The target is a DUF1433 domain-containing protein from Paenibacillus.

Target sequence: MKESEKQTYFKEAEAEAVTYLKNKYELDVVITNKELLPEMALDSIAMEGHVVEHEEQEFTISYDYEDKKIRNFGMSPAIKEAIIAKGYDPFNK

Starting nanobody, numbered sequentially rather than by an antibody scheme: EVQLLESGGGEVQPGGSLRLSCAASGSTYFTLFSSWYRQAPGKQREWVSTISSMGDTNYAESVKGRFTISRDNAKNTLYLQMSSLRAEDTAVYYCARLILYFVRGGRITYYWGQGTLVTVKP

This is the structural model for those sequences.
């Protein structure tokens, strides 16, 4: 993958992750890191972030740039509790 | 510290079945993917199967239709159901977790178990 293509996918992945979490859990988030997964035949960008002004409400999320799909969402205990407190079920996909 | 422990390996006749388990401990809540790999004597470690945290599965062509990956989140345990086993499936099977572990600076880390031996008799 060329560097320019990688950066295009990074922008796409961040936008999709932010939109996904806003729509699903009403969370405003900051993406703090993005990495392309170069192994395991995975077409995914892994991202880390937290809820705005709540750095302890950490998460990981991945975006498959070939299938245009969020594949993974990992929750620290703090963000899981925040999602439950909003009345959402964090175990529902 | 994440620790992974495989179990369920053993000796089996061709056409037989085994179920492998991989119990995880430690802070695993940022797991991106859980996978099985295997390494036959004298060969490189090869990918077998992967399951995402949302349940999407993928398999190596050599095991499609014979192996099923699954997990039990309550037990923090990954499974590999193996059926129609063949001599070429003889290997040490390793579970792996790809975890995004951020302690100031961000790291994507593979955690590996110690392996469990599966022997399919000739």
């Amino acid at each position: 993958m060329k560097e320019s293509e990688k950066q295009t996918y990074f922008k796409e992945a961040e936008a999709e992750a932010v939109t996904y979490l806003k729509n699903k859990y009403e969370l405003d988030v900051v993406i703090t890191n993005k990495e392309l997964l170069p192994e395991m035949a995975l077409d995914s960008i892994a991202m880390e972030g937290h809820v705005v002004e709540h750095e302890e409400q950490e998460f990981t999320i991945s975006y498959d740039y070939e299938d245009k799909k969020i594949r993974n969402f990992g929750m620290s205990p703090a963000i899981k509790e925040a999602i439950i407190a909003k009345g959402y079920d964090p175990f529902n996909k | 510290e994440v620790q992974l422990l495989e179990s369920g390996g053993g000796e089996v006749q061709p056409g037989g079945s085994l179920r492998l388990s991989c119990a995880a401990s430690g802070s695993t809540y940022f797991t991106l993917f859980s996978s099985w790999y295997r390494q036959a004597p004298g060969k490189q470690r090869e990918w077998v199967s992967t399951i995402s945290s949302m349940g999407d599965t993928n398999y190596a062509e050599s095991v499609k239709g014979r192996f099923t990956i699954s997990r039990d989140n309550a037990k923090n345990t990954l499974y590999l159901q193996m059926s129609s086993l063949r001599a070429e499936d003889t290997a040490v099977y390793y579970c792996a977790r790809l975890i995004l572990y951020f302690v100031r600076g961000g790291r994507i880390t593979y955690y590996w178990g110690q392996g469990t031996l599966v022997t399919v008799k000739p």

Nothing here is measured in the lab: every structure and every effect on binding is a computed prediction.

Trial 1 applies F30I and S52Q to the starting nanobody, the initial template. In CDR1, F30 lies against target E58, F59, T60 and G74 through S76, while S52 in CDR2 hydrogen-bonds to the backbone of target R71. Given these mutations, the model would expect diminished binding, and the template stays. No reliable pose emerges, so loss of the ring and crowding by the longer glutamine are only possible explanations.

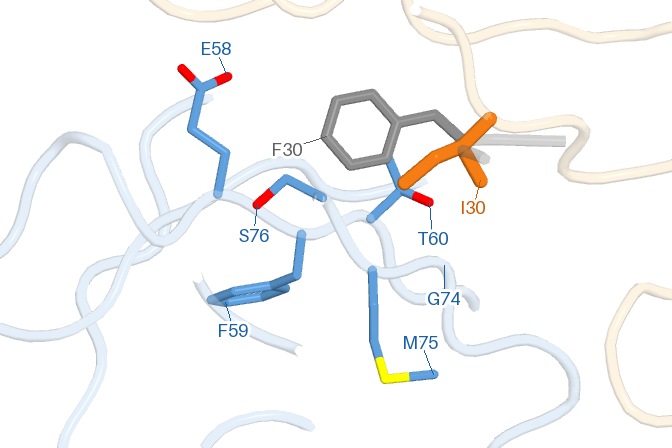
F30I beside target E58, F59, T60 and G74 through S76, with the old side chain gray, the new one orange and target residues blue. Dashes in these pictures mark polar contacts in a single prediction; the description keeps to bonds found in a majority of the models.

Trial 2 combines F30L, S52E and G55Y. Binder F30 and S52 start with the same contacts, and G55 in CDR2 grazes target K93. According to the structural model, the set decreases binding, and it is dropped. The complex is too uncertain to read. Leucine, like isoleucine, may be a poor substitute for a flat ring, but either CDR2 mutation could also be responsible.

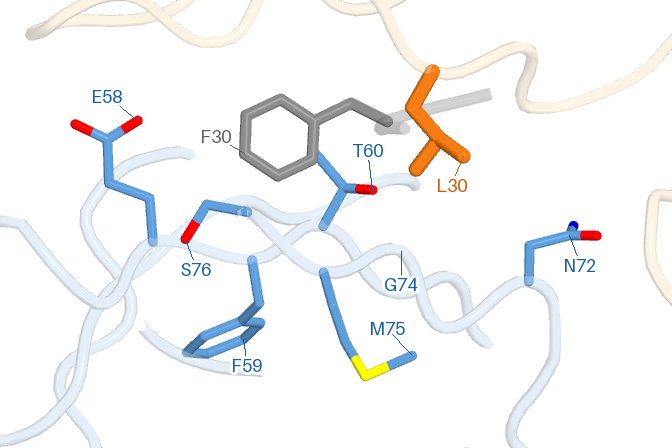
F30L among target E58, F59, T60, N72 and G74 through S76.

Trial 3 tests Y29R and D56Y. Y29 in CDR1 rests on target M75, S76 and P77, with a backbone hydrogen bond to M75. D56 in CDR2 forms salt bridges with target K69 and R71. For this pair, the model expects binding to roughly hold, and the template is unchanged. R29 finds no lasting partner, while Y56 lies against target R71. Binder T50 gains target L42, and binder M54 loses target Y20. The Y29 contacts and the salt bridges appear dispensable, or else the new packing offsets their loss.

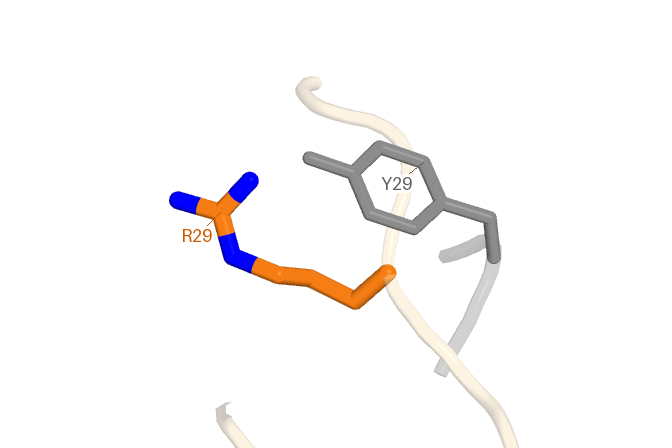
Y29R, with the old binder laid onto the new pose and no target residue near enough to draw.

Trial 4 makes M54L and I108F. M54 in CDR2 touches target Y20 and I70 through F73, and its backbone hydrogen-bonds to target K93. I108 in CDR3 contacts target E35 and L37. Given this pair, the model would expect greatly improved binding, and the variant becomes the template. L54 packs along target I70 through F73 and K93 and makes a backbone-to-backbone hydrogen bond with R71. F108 covers target L37 and P38. The less flexible leucine may seat CDR2 better against the target strand, and the ring may bury more nonpolar surface, though their shares cannot be separated.

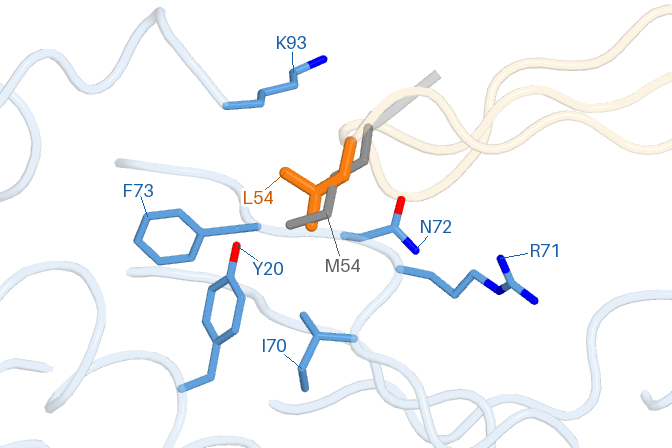
M54L with target Y20, I70 through F73 and K93.

Trial 5 introduces Y29R, L54I and F102P. In the template, Y29 touches target M75 through P77, L54 lies along target I70 through F73, and F102 in CDR3 meets target E48. According to the structural model, these mutations sharply decrease binding, so none is kept. The model cannot place this variant with confidence. Proline could distort CDR3, and isoleucine, which branches next to the backbone, could disturb the hydrogen bond to target R71.

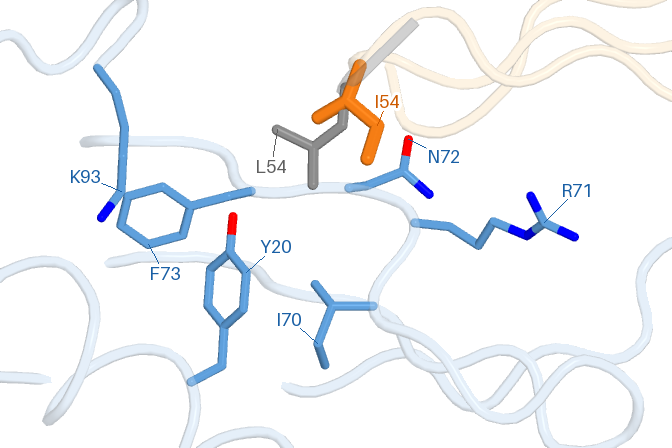
L54I with target Y20, I70 through F73 and K93.

Trial 6 pairs F33P with S53N. F33 in CDR1 contacts target L37 and N72, and S53 in CDR2 hydrogen-bonds to target N72 and the F73 backbone. For these mutations, the model expects binding to fall, and the template stands. P33 only brushes target M40 and N72. N53 keeps the bond to target F73 and its backbone bond to N72, but lacks serine's side-chain bond to N72. Binder F30 also loses target G74 and M75, although F108 gains target A46. Thinner packing and hydrogen bonding around this strand probably account for the decline.

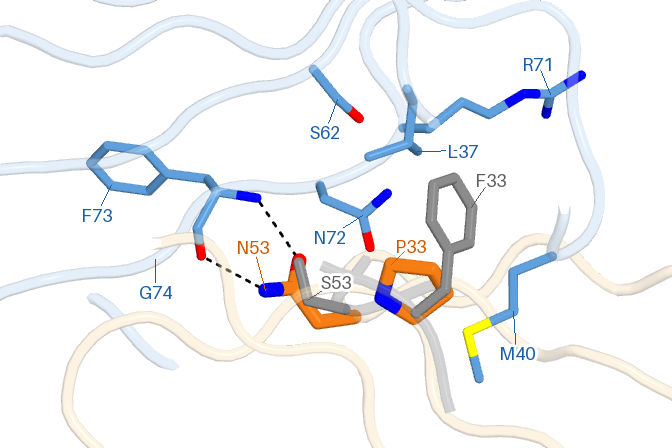
S53N and F33P near target L37, M40, N72 and F73.

Trial 7 brings in Y29D, T50G and L98E. Binder Y29 rests on target M75 through P77, T50 in CDR2 has no stable contact, and L98 in CDR3 sits against target L37. Given these mutations, the model would expect greatly diminished binding, and they are discarded. There is no dependable pose to inspect. A carboxylate beside nonpolar target L37 is a plausible cost, as is glycine loosening the strand that supports CDR2.

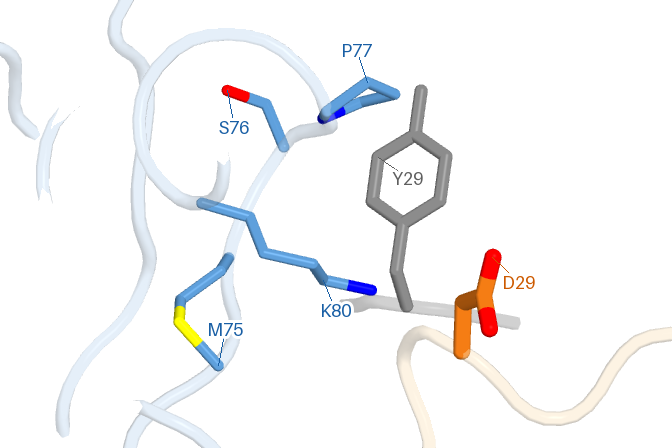
Y29D beside target M75, S76, P77 and K80.

Trial 8 tests S52Y and V103G. Binder S52 touches target R71 and hydrogen-bonds to its backbone, while V103 in CDR3 has no consistent partner. According to the structural model, the pair increases binding, and both mutations enter the template. Y52 lies against target R71 and N72, and the G103 backbone hydrogen-bonds to target E58. The pose shifts: binder Y29 leaves target M75 through P77, F30 gains target F73, and F102 gains target F59 and G74. Tyrosine offers a broad packing face, and glycine may let CDR3 bend toward the target. Either could drive the rearrangement.

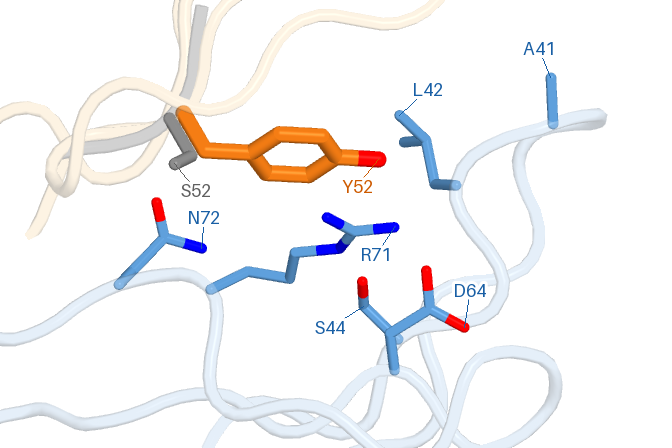
S52Y among target A41, L42, R71 and N72.

Trial 9 combines N58F, L100F and Y110T. N58 in CDR2 makes no persistent contact. In CDR3, L100 touches target E48 and T60, and Y110 touches target E39. For this set, the model expects binding to rise, and all three are carried forward. Binder F58 now meets target R71, and F100 keeps the leucine's partners. T110 has no stable contact, and binder F33 loses target L37. A ring against arginine may add a cation-π interaction, while F100 may cover the strand surface more fully than leucine.

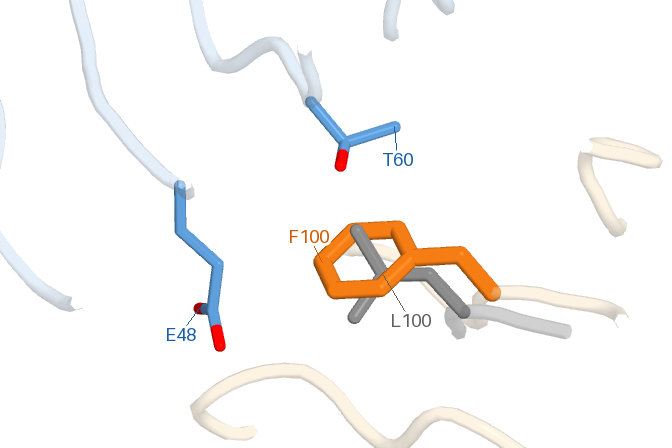
L100F against target E48 and T60.

Trial 10 makes F102Y and F108L. Binder F102 now spans target E58, F59 and G74 through S76, and F108 rests on target E35 and A46. Given this pair, the model would expect diminished binding, so the template stays. Y102 hydrogen-bonds to the target M75 backbone and contacts M75 through P77, giving up E58, F59 and G74. L108 only skims the surface, though binder F33 regains target L37. The added hydrogen bond apparently does not repay the packing lost at the two sites.

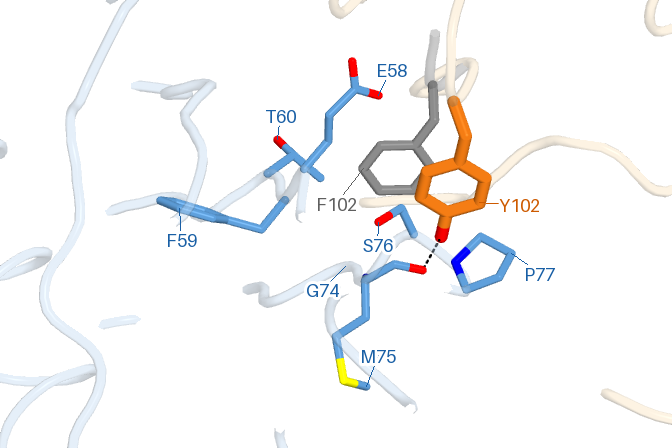
F102Y with target E58, F59, T60 and G74 through P77.

Trial 11 introduces F30I, F100L and G105T. Binder F30 contacts target T60, F73 and G74, F100 covers target E48 and T60, and G105 in CDR3 has no regular partner. According to the structural model, the set decreases binding, and it is not kept. I30 retains only target G74, L100 keeps the ring's partners, and T105 stays unengaged. Binder F33 and T110 gain target A41 and M40 respectively, but Y52 loses target L42, F102 loses target G74, and G103 loses its bond to target E58. Smaller side chains may leave the neighboring loops less well supported.

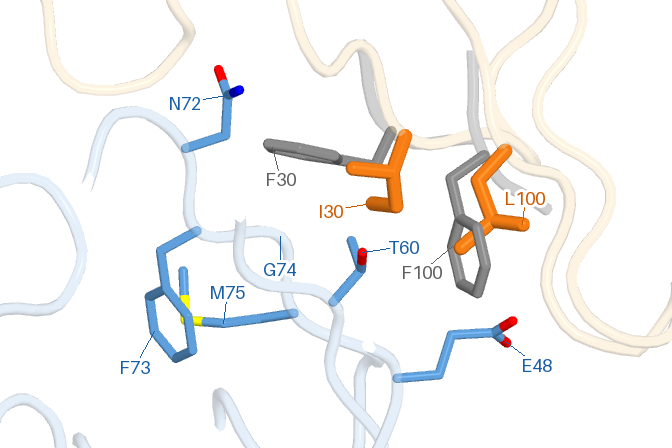
F30I and F100L near target E48, T60, F73 and G74.

Trial 12 tests F102R and F108N, replacing the rings that lie on target E58, F59 and G74 through S76, and on target E35 and A46. For these mutations, the model expects binding to fall steeply, and the template is retained. R102 merely grazes target E48, while N108 hydrogen-bonds to target E35. The binder shifts, returning Y29 to target S76 and P77, taking F30 off target F73 and breaking the G103 bond to target E58. Despite its glutamates, this surface seems to reward nonpolar coverage more than a complementary charge.

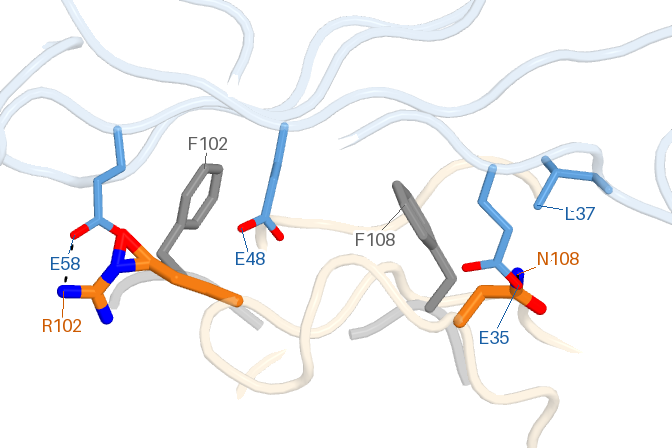
F102R and F108N with target E35, L37, E48 and E58, the old binder laid onto the new pose.

Trial 13 changes CDR1 with F30W and L32T. F30 touches target T60, F73 and G74, and L32 touches target N72. Given this pair, the model would expect diminished binding, and neither is adopted. Both new residues keep the same partners. Binder F108 trades target E35 for T60, while binder F33 and framework W47 gain target L37 and L42 respectively. These contacts do not explain the decline.

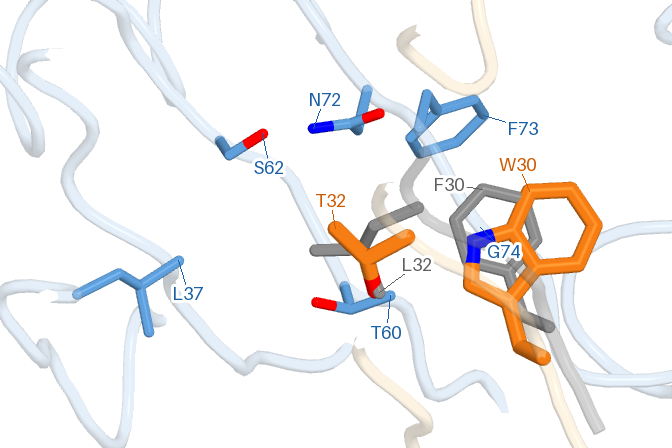
F30W and L32T beside target T60, N72, F73 and G74.

Trial 14 combines F30Y, F102M and F108A. Binder F30 and F102 meet over target G74, with F30 also on target T60 and F73, and F108 covers target E35 and A46. According to the structural model, the set greatly decreases binding, and the template stands. Y30 loses target F73, M102 contacts target E58 through T60 but leaves G74 through S76, and A108 makes only a backbone hydrogen bond to target E35. New backbone bonds from binder L32 to target N72 and from G103 to target E48 appear unable to offset the lost packing.

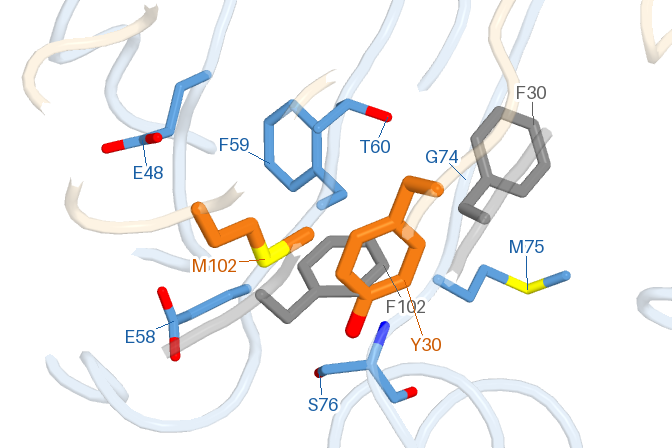
F102M and F30Y with target E48, E58 through T60 and G74 through S76.

Trial 15 pairs F100Y with F102H. Binder F100 lies on target E48 and T60, and F102 bridges target E58 and F59 to G74 through S76. For this pair, the model expects binding to fall, and it is set aside. Y100 keeps the same partners, but H102 hardly reaches target E58. Binder F30 loses target F73, while F33 gains target A41. The smaller, more polar histidine probably fills the site poorly, although a cost from the tyrosine hydroxyl cannot be excluded.

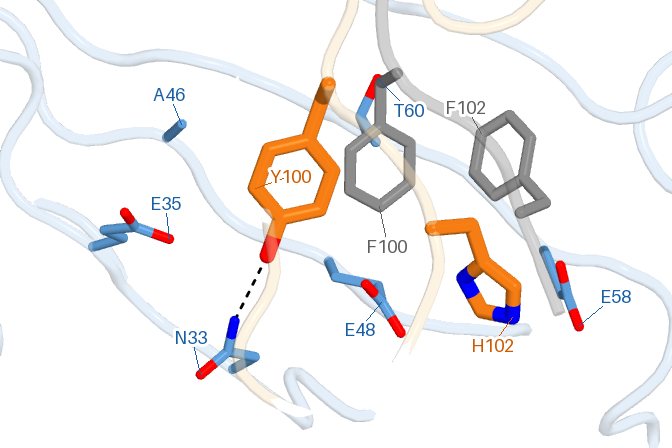
F102H and F100Y near target E48, E58 and T60, the old binder laid onto the new pose.

Trial 16 makes F102I and F108M, again starting from F102 on target E58, F59 and G74 through S76, and F108 on target E35 and A46. Given these mutations, the model would expect diminished binding, and the template stays. I102 keeps those partners except target F59. M108 keeps its partners and adds target L37. With most contacts preserved, ring shape may matter beyond hydrophobicity alone.

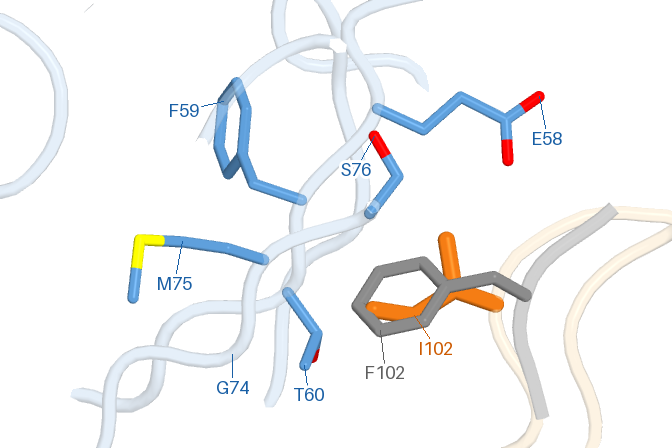
F102I among target E58, F59, T60 and G74 through S76.

The best design overall is the trial 9 template, carrying S52Y, M54L, N58F, L100F, V103G, I108F and Y110T. Its interface is confidently modelled, and it is predicted to bind far better than the start.

Final sequence: EVQLLESGGGEVQPGGSLRLSCAASGSTYFTLFSSWYRQAPGKQREWVSTIYSLGDTFYAESVKGRFTISRDNAKNTLYLQMSSLRAEDTAVYYCARLIFYFGRGGRFTTYWGQGTLVTVKP

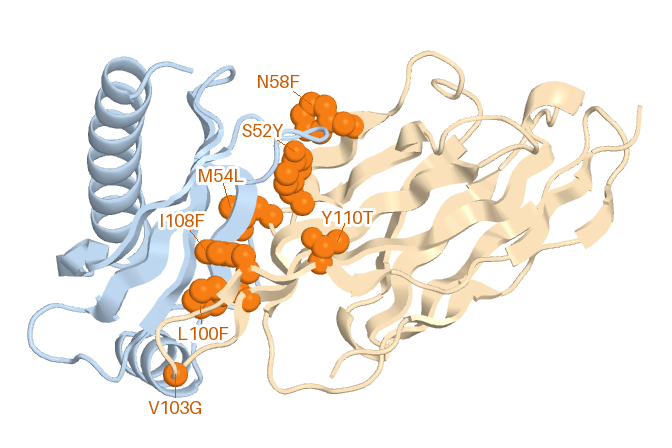
The whole final complex, with the target pale blue, the binder pale orange and side chains that differ from the start as orange spheres.

The predictions favor a binder that lays aromatic rings across the target's strands: F30 on target T60, F73 and G74, F100 on target E48 and T60, F102 between target F59 and M75, and F108 on target E35 and A46. Glycine suits binder position 103, where the backbone bonds to target E58. In CDR2, they favor rings at 52 and 58 against target R71, a small hydrogen-bonding serine at 53 beside target N72, and leucine at 54 along target I70 through F73. Binder Y29, Y110 and the D56 salt bridges look less important.

Because the mutations come in groups, each single-position preference is an inference. On that basis, the predictions argue against replacing F30, F102 or F108 even with similar residues, against proline at binder 33 or 102, and against trading nonpolar packing in CDR3 for charges or isolated hydrogen bonds.